# Fitting a helical minibinder to a MoaF-like domain

How can a helix cover a surface that is partly oily and partly charged? This site on a MoaF-like domain-containing protein from Bacteroidota sets hydrophobic strand residues beside acidic side chains and a glycine-rich loop. Burying the former is usually favorable, whereas stripping water from polar groups has a cost.

Target sequence: MKNSLTGKTFLADLGAFKSELFFESENSLVFKIVDGGGPGEQGHTEKVQITISQVRPQVYMVAWKEATGATVTHIEDHENGILYSNATLPDGSFYPMKGTIRIL

Starting binder, 74 residues: SEEDRRLIREVAEAMSPSARERFLDLVEKVEGGEPELYSVLMVFLYRFAVARGLTPEEISRLLRRVQRAVAAAQ

Co-folded model of the target and the binder:
């Protein structure tokens, strides 16, 4: 069943860096790291398989593993524009972050 | 250490001017007592390393070296 995120692109803003999140399907996401600023600032783009759970209306938990072995778990509060993003890198290091999320 | 400072400078010099400014600002803030920015710093560096095409092993080594370099700021 389609979730309300499919087909849409969002900007996840963690301050020092941002990513564009395109929910390509119910179980796939294409993310692009965008730094802003001058010429030559190109970010990594990757398609990942995701698990989406609706925590409540307009609030989703989205999780995936990246090709490097890193994992990312988001709590995306689309009602209030709040993002919690936890990254666990391949060596096990854990980096919890908070930012904003909005539709593009 | 001086090696740690040299590493931070070398990493920053590999970045675009805009990314360099943001990276060095984060390092300064983390070392200066805003430890809540540590996670953003490390993930920022991770994203930079992936964009540069580093292997997972190279990424882990880089991040560990930078982590050690900023840990003295606590």
């Amino acid at each position: 069943m389609k979730n309300s995120l499919t087909g849409k692109t969002f900007l996840a803003d963690l301050g020092a860096f941002k990513s564009e999140l395109f929910f390509e399907s119910e179980n796939s996401l294409v993310f692009k790291i965008v730094d802003g600023g001058g010429p030559g600032e190109q970010g990594h783009t990757e398609k990942v398989q995701i698990t989406i759970s609706q925590v409540r209306p307009q609030v989703y938990m989205v999780a995936w593993k990246e090709a490097t072995g890193a994992t990312v778990t988001h709590i995306e509060d689309h009602e209030n524009g709040i993002l919690y993003s936890n990254a666990t890198l391949p060596d096990g290091s854990f980096y919890p972050m908070k930012g904003t999320i909005r539709i593009l | 250490s001086e090696e740690d400072r040299r590493l931070i400078r070398e990493v920053a010099e590999a970045m675009s001017p805009s990314a360099r400014e943001r990276f060095l600002d984060l390092v300064e803030k983390v070392e200066g007592g805003e430890p809540e920015l540590y996670s953003v710093l490390m993930v920022f560096l991770y994203r930079f390393a992936v964009a540069r095409g580093l292997t997972p092993e190279e990424i882990s080594r880089l991040l560990r070296r930078v982590q050690r370099a900023v840990a003295a700021a606590q």

All structures and binding effects here are computed, not measured. Each step mutates the incumbent, the best binder so far, and only improvements are carried forward.

## Helices 2 and 3 across the target's face

Which direction does predicted binding move with A19M?

Result: Nowhere; it stays about flat. On binder helix 2, A19 has no steady partner, while the longer methionine reaches target G36. Binder S60 also gains a hydrogen bond to target D91, but these additions bring no clear benefit.

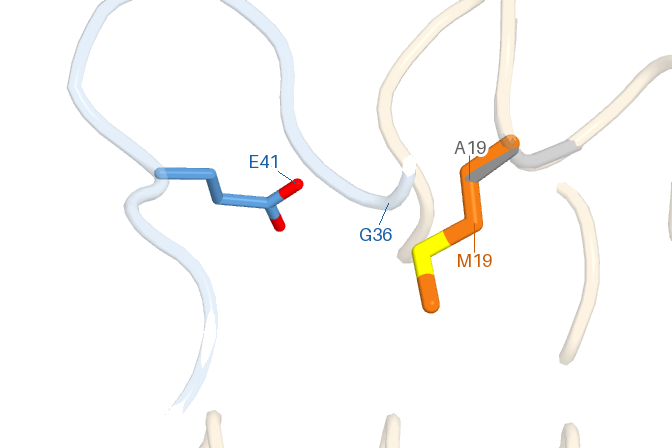
A19M near target G36 and E41, with the old side chain gray, the new one orange and target residues blue. These views use one predicted model apiece and draw its polar contacts as dashes; a bond that most other predictions lack is treated as absent in the text.

What is the call on Y46R: keep, cut, or indifferent?

Result: Cut; predicted binding worsens greatly. Y46, on binder helix 3, hydrogen-bonds to target E66 and T68 and rests against L89. Arginine might seem suited to a nearby glutamate, yet the mutant cannot be placed reliably on the target. The site probably suits tyrosine's ring and hydroxyl better than a flexible, charged chain.

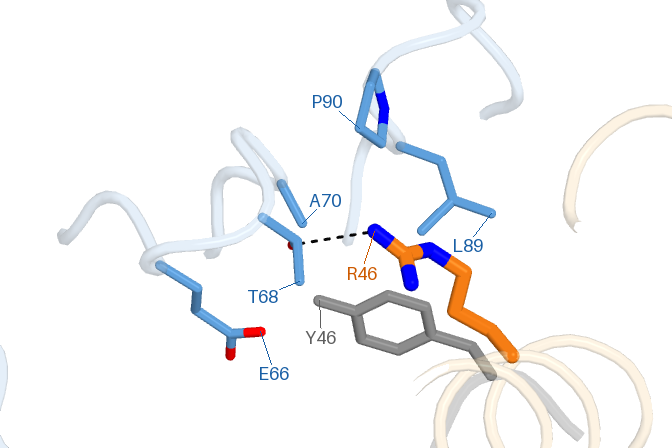
Y46R among target E66, T68, A70, L89 and P90.

Is modelled binding diminished in the variant with A19Y, L26V and Y46M?

Result: Yes, severely. In the incumbent, L26 touches target A16, and A19 has no regular contact. The mutant yields no trustworthy bound arrangement to compare. Losing Y46 is a plausible cause, given the previous step, although the helix 2 mutations may contribute.

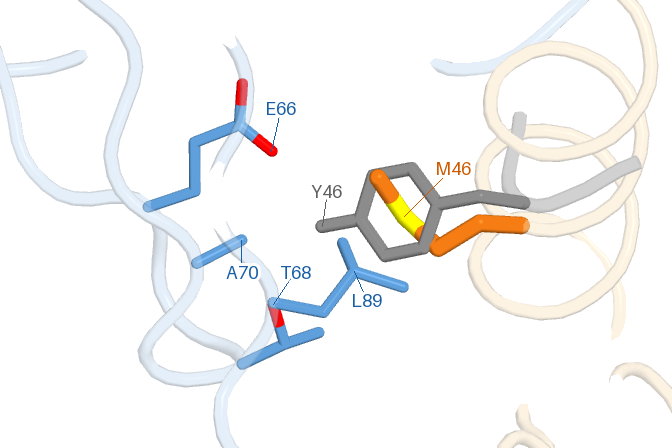
Y46M beside target E66, T68, A70 and L89.

Do R47Q and V50A make a better or a worse binder?

Result: A worse one, by prediction. On helix 3, R47 forms a salt bridge with target E66 and lies against F17 and I33; neutral glutamine retains only I33. Shortening binder V50 gives up target H44 for a glancing touch on T68. Lost charge pairing and lost packing could both matter.

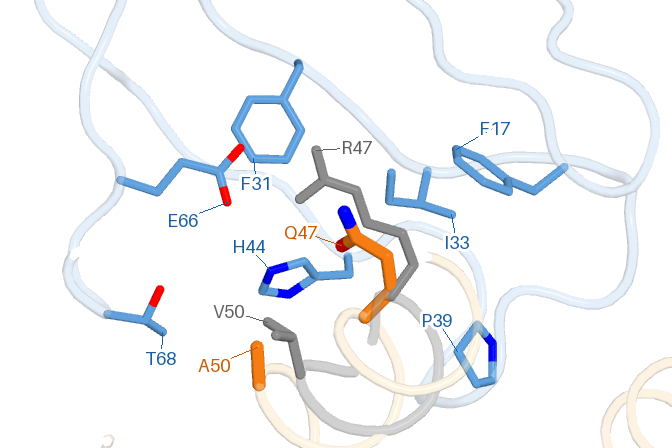
R47Q and V50A with target F17, I33, H44, E66 and T68.

Which way does computed binding move with S18E and S39A?

Result: It stays roughly level. Alanine at binder position 39 keeps target Y95 but loses serine's packing and backbone hydrogen bond with P96. On helix 2, E18 grazes target G36 and R22 loses some contacts, while binder S60 picks up target D91. The S39 hydrogen bond appears dispensable in this combination.

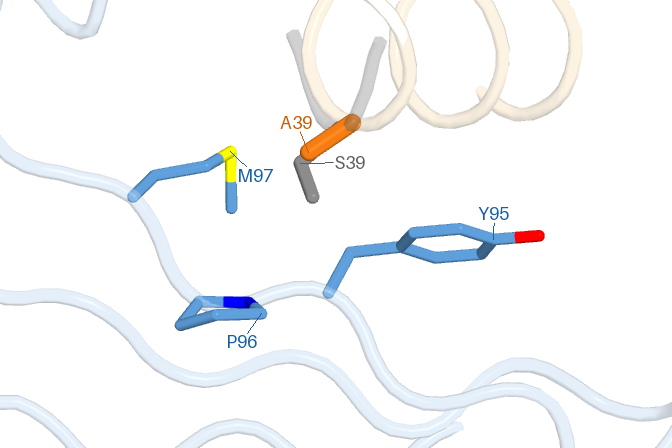
S39A next to target Y95, P96 and M97.

Keep, cut, or indifferent: where does R47Y fall?

Result: Keep; predicted binding improves, and this becomes the incumbent. Tyrosine preserves arginine's contacts with target F17 and I33, adds packing against F31, H44 and E66, and replaces the E66 salt bridge with a hydrogen bond. Binder Y46 gives up its own bond to that glutamate. The broad ring probably fills this hydrophobic patch better while still offering the acid a partner.

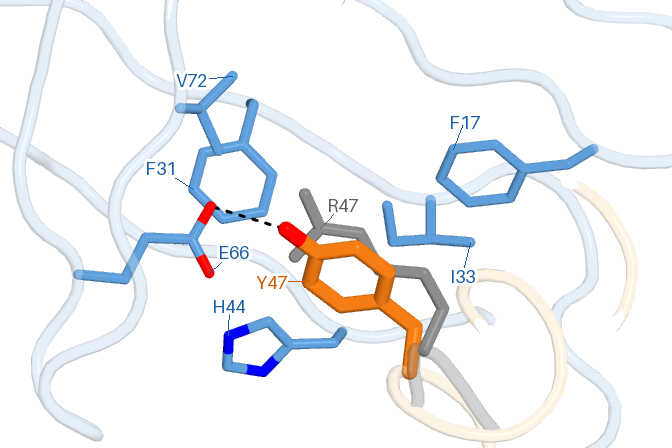
R47Y amid target F17, F31, I33, H44 and E66.

## The patch around target F17 and M97

Is predicted binding diminished with S39Q and V40A?

Result: Yes, diminished. Early in helix 3, Q39 still meets target Y95 and P96 but lacks serine's hydrogen bond. A40 touches target L14, A16 and F17 as well as valine's partner, M97. Since losing that hydrogen bond was tolerated earlier, glutamine's bulk may be the trouble, but the contacts do not settle it.

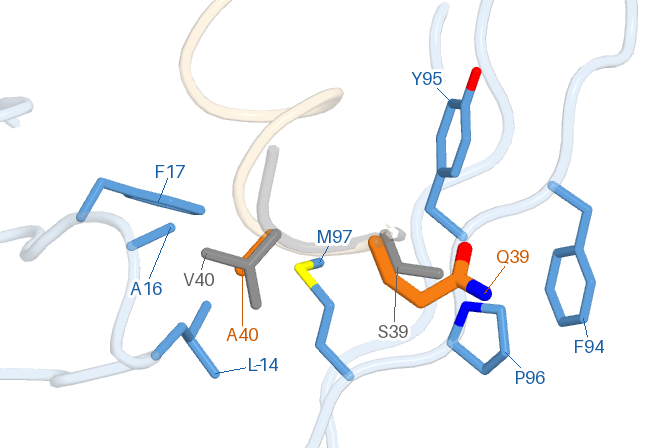
S39Q and V40A with target L14, A16, F17, Y95, P96 and M97.

Does V40I turn the incumbent into a better or a worse binder?

Result: Neither; modelled binding stays comparable. Isoleucine keeps valine's contact with target M97 and extends to F17. The extra carbon seems to be accommodated without reward, so the incumbent retains valine.

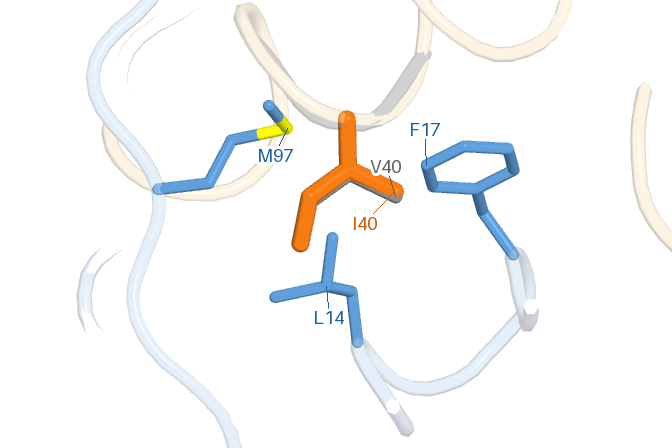
V40I near target L14, F17 and M97.

## The glycine-rich loop and neighboring strands

In which direction does F48Y send predicted binding?

Result: Downward. F48, on helix 3, lies against target G37. Tyrosine also reaches G38, but its hydroxyl gains no hydrogen bond to the target, and binder S60 loses its bond to target D91. An unpartnered polar group beside the loop may cost more than the added contact returns.

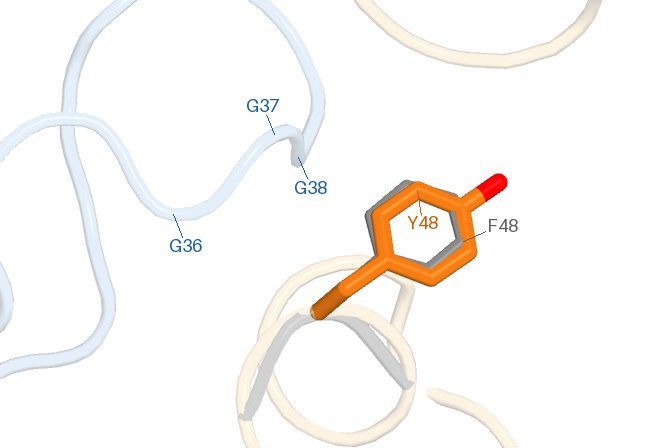
F48Y along target G36, G37 and G38.

What is the call on S16G, Y46W and Y47F together: keep, cut, or indifferent?

Result: Cut; computed binding falls sharply. Glycine in the binder's loop loses serine's hydrogen bond to target D35. W46 presses against target T68, L89 and P90 without bonding to T68, and F47 keeps tyrosine's packing without bonding to target E66. Each mutation removes a hydroxyl, suggesting that packing alone is insufficient, though the blame cannot be divided.

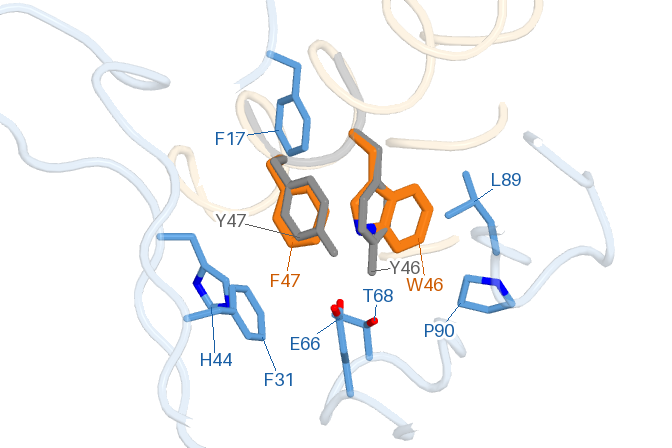
Y47F and Y46W with target F17, F31, H44, E66, T68 and L89.

Is expected binding diminished in the variant carrying M15E and M42L?

Result: Yes, greatly. Binder loop residue M15 brushes target G37, whereas glutamate finds no steady partner. L42 keeps methionine's contact with target Y95. Despite gains elsewhere, binder F48 and R52 lose their hold on target G37 and P39, respectively. A new negative charge may disturb the fit beside this acidic loop, but branched leucine could also contribute.

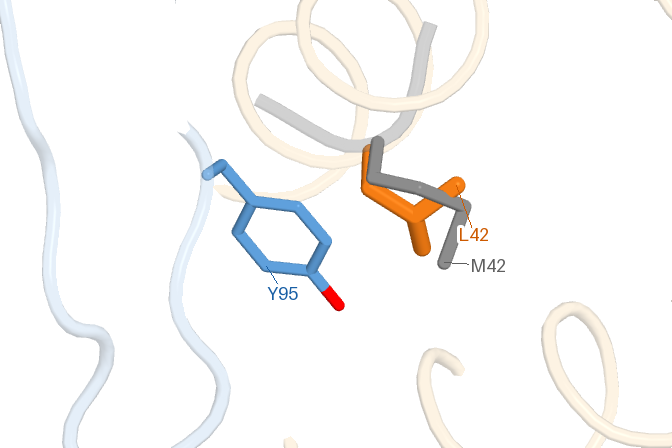
M42L beside target Y95.

## Around target A16 and Y95

Is the binder better or worse with L26A and V40S?

Result: Better, as modelled, and both mutations join the incumbent. Where valine met only target M97, S40 also nestles against L14, A16 and F17, hydrogen-bonding to the backbones of L14 and A16. A26 only skims target A16, which leucine pressed against. Binder L37 now reaches target G15, and binder S16 forms a backbone hydrogen bond with target G37. Together, the smaller side chains may let the helices settle closer.

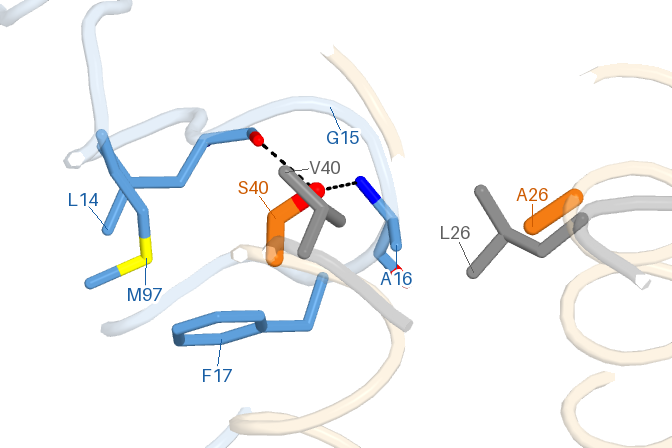
V40S and L26A with target L14, G15, A16, F17 and M97.

Which direction does predicted binding take with P35S and Y38L?

Result: Upward, so both are carried forward. Position 35, at the start of helix 3, has no lasting target contact before or after, and L38 gives up tyrosine's contact with target Y95. Elsewhere, binder A26 settles onto target A16 and binder F44 onto target I33. The helix may seat differently, but the mutated residues' own contacts do not explain the gain.

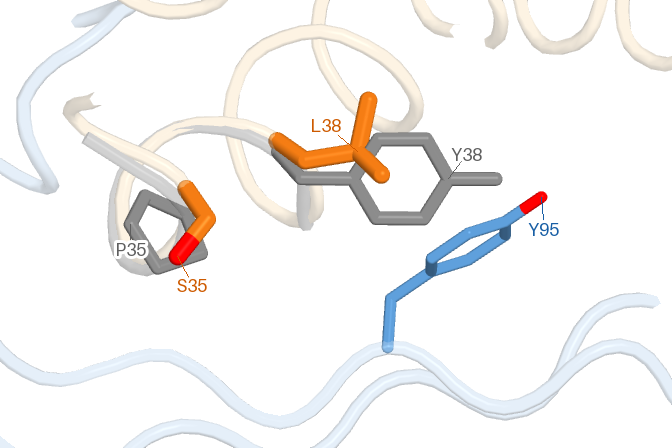
Y38L and P35S shown with target Y95.

## Along helix 3 and its flanks

Are F44N and F48L a pair to keep, cut, or regard with indifference?

Result: Cut; modelled binding is much worse. Binder F44 spans target F17, I33 and G36, while small, polar asparagine reaches only F17. L48 still meets target G37, as phenylalanine did, and binder Y46 slips off target P90. Reduced hydrophobic coverage is a likely reason, although neither mutation is tested alone.

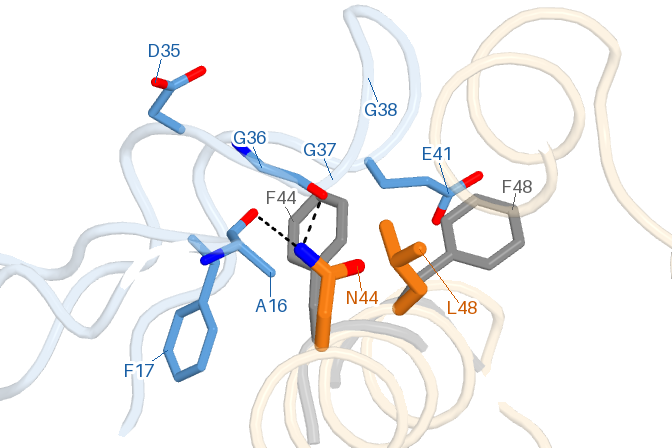
F44N and F48L near target F17, D35, G36 and G37.

Is computed binding diminished by E21R, A51S and A71E?

Result: No; it is enhanced, and all three enter the incumbent. S51 rests on target H44 just as alanine did, while positions 21 and 71, on helices 2 and 4, still lack steady target contacts. Binder R22 gains packing against target D35, and binder S60 against target D91. The benefit may be indirect, and no single mutation can claim it.

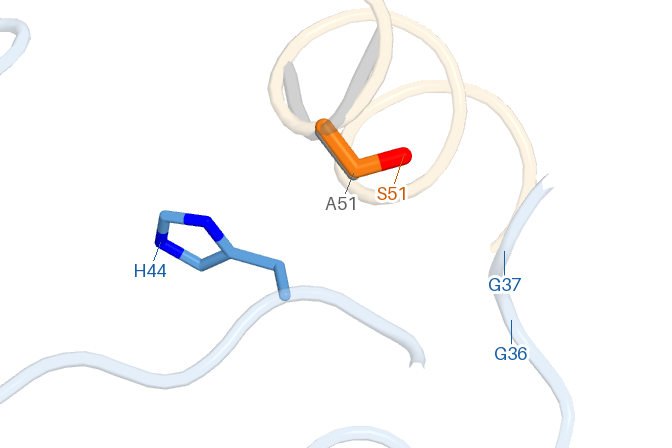
A51S with target G36, G37 and H44.

Does S40A make this a better or a worse binder?

Result: Neither; predicted binding is comparable, and serine stays. Alanine preserves the contacts with target L14, A16, F17 and M97 but cannot make serine's hydrogen bonds to the backbone. Small size therefore seems to matter more here than the hydroxyl, whose bonds may merely repay the cost of leaving water.

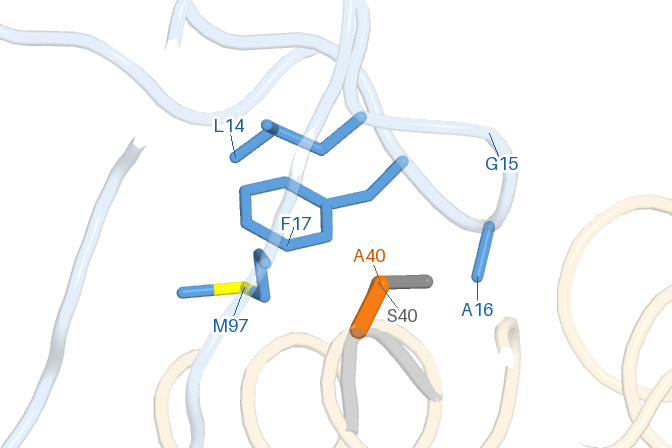
S40A among target L14, G15, A16, F17 and M97.

Which way does expected binding move with S40V and Y47R?

Result: Steeply downward, leaving the incumbent unchanged. Both mutations restore starting residues. V40 loses target L14 and the backbone hydrogen bonds. R47 recovers target F17 and the E66 salt bridge but surrenders F31 and H44, and binder L37, F44 and Y46 also shed contacts. This agrees with the earlier gain from R47Y, though valine's share is unknown.

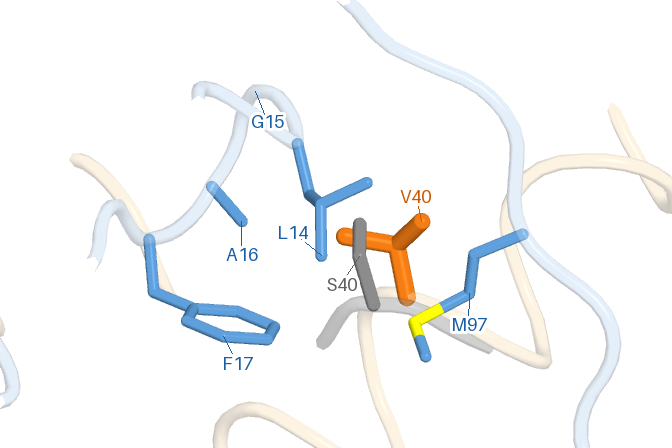
S40V beside target L14, G15, A16, F17 and M97.

## The whole interface

The best design overall carries E21R, L26A, P35S, Y38L, V40S, R47Y, A51S and A71E. It is predicted to bind far better than the starting binder, and its interface is modelled with confidence.

Final sequence: SEEDRRLIREVAEAMSPSARRRFLDAVEKVEGGESELLSSLMVFLYYFAVSRGLTPEEISRLLRRVQRAVEAAQ

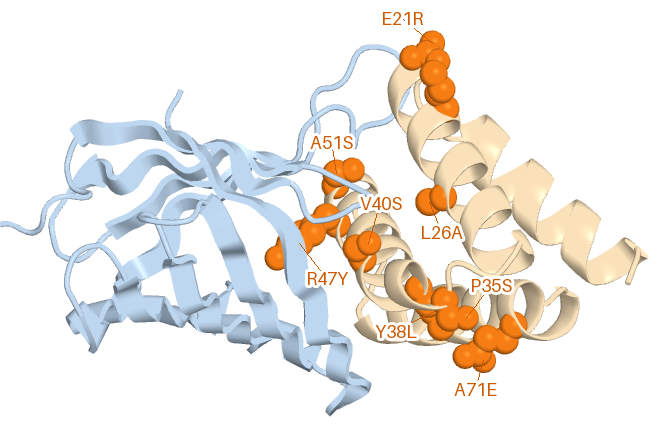
The final complex, with the target pale blue, the binder pale orange and side chains that differ from the start as orange spheres.

What does this target want from a binder? The predictions favor an aromatic face on helix 3 with hydroxyls placed where they have partners. Binder Y46 lies on target A70, L89 and P90 and bonds to T68. Binder Y47, the only mutation shown to help on its own, covers target F31, I33 and H44 and bonds to E66. Phenylalanines at binder positions 44 and 48 suit the neighboring hydrophobic patch and glycine-rich loop.

Earlier along the helix, the favored designs hold M42 and V43 against target Y95 and have a small residue, serine or alanine, at position 40, alongside alanine at 26. The predictions argue against replacing either tyrosine or adding a hydroxyl at 48. With less certainty, because the mutations come in groups, they also disfavor glutamine at 39, asparagine at 44, and glutamate at 15 paired with leucine at 42.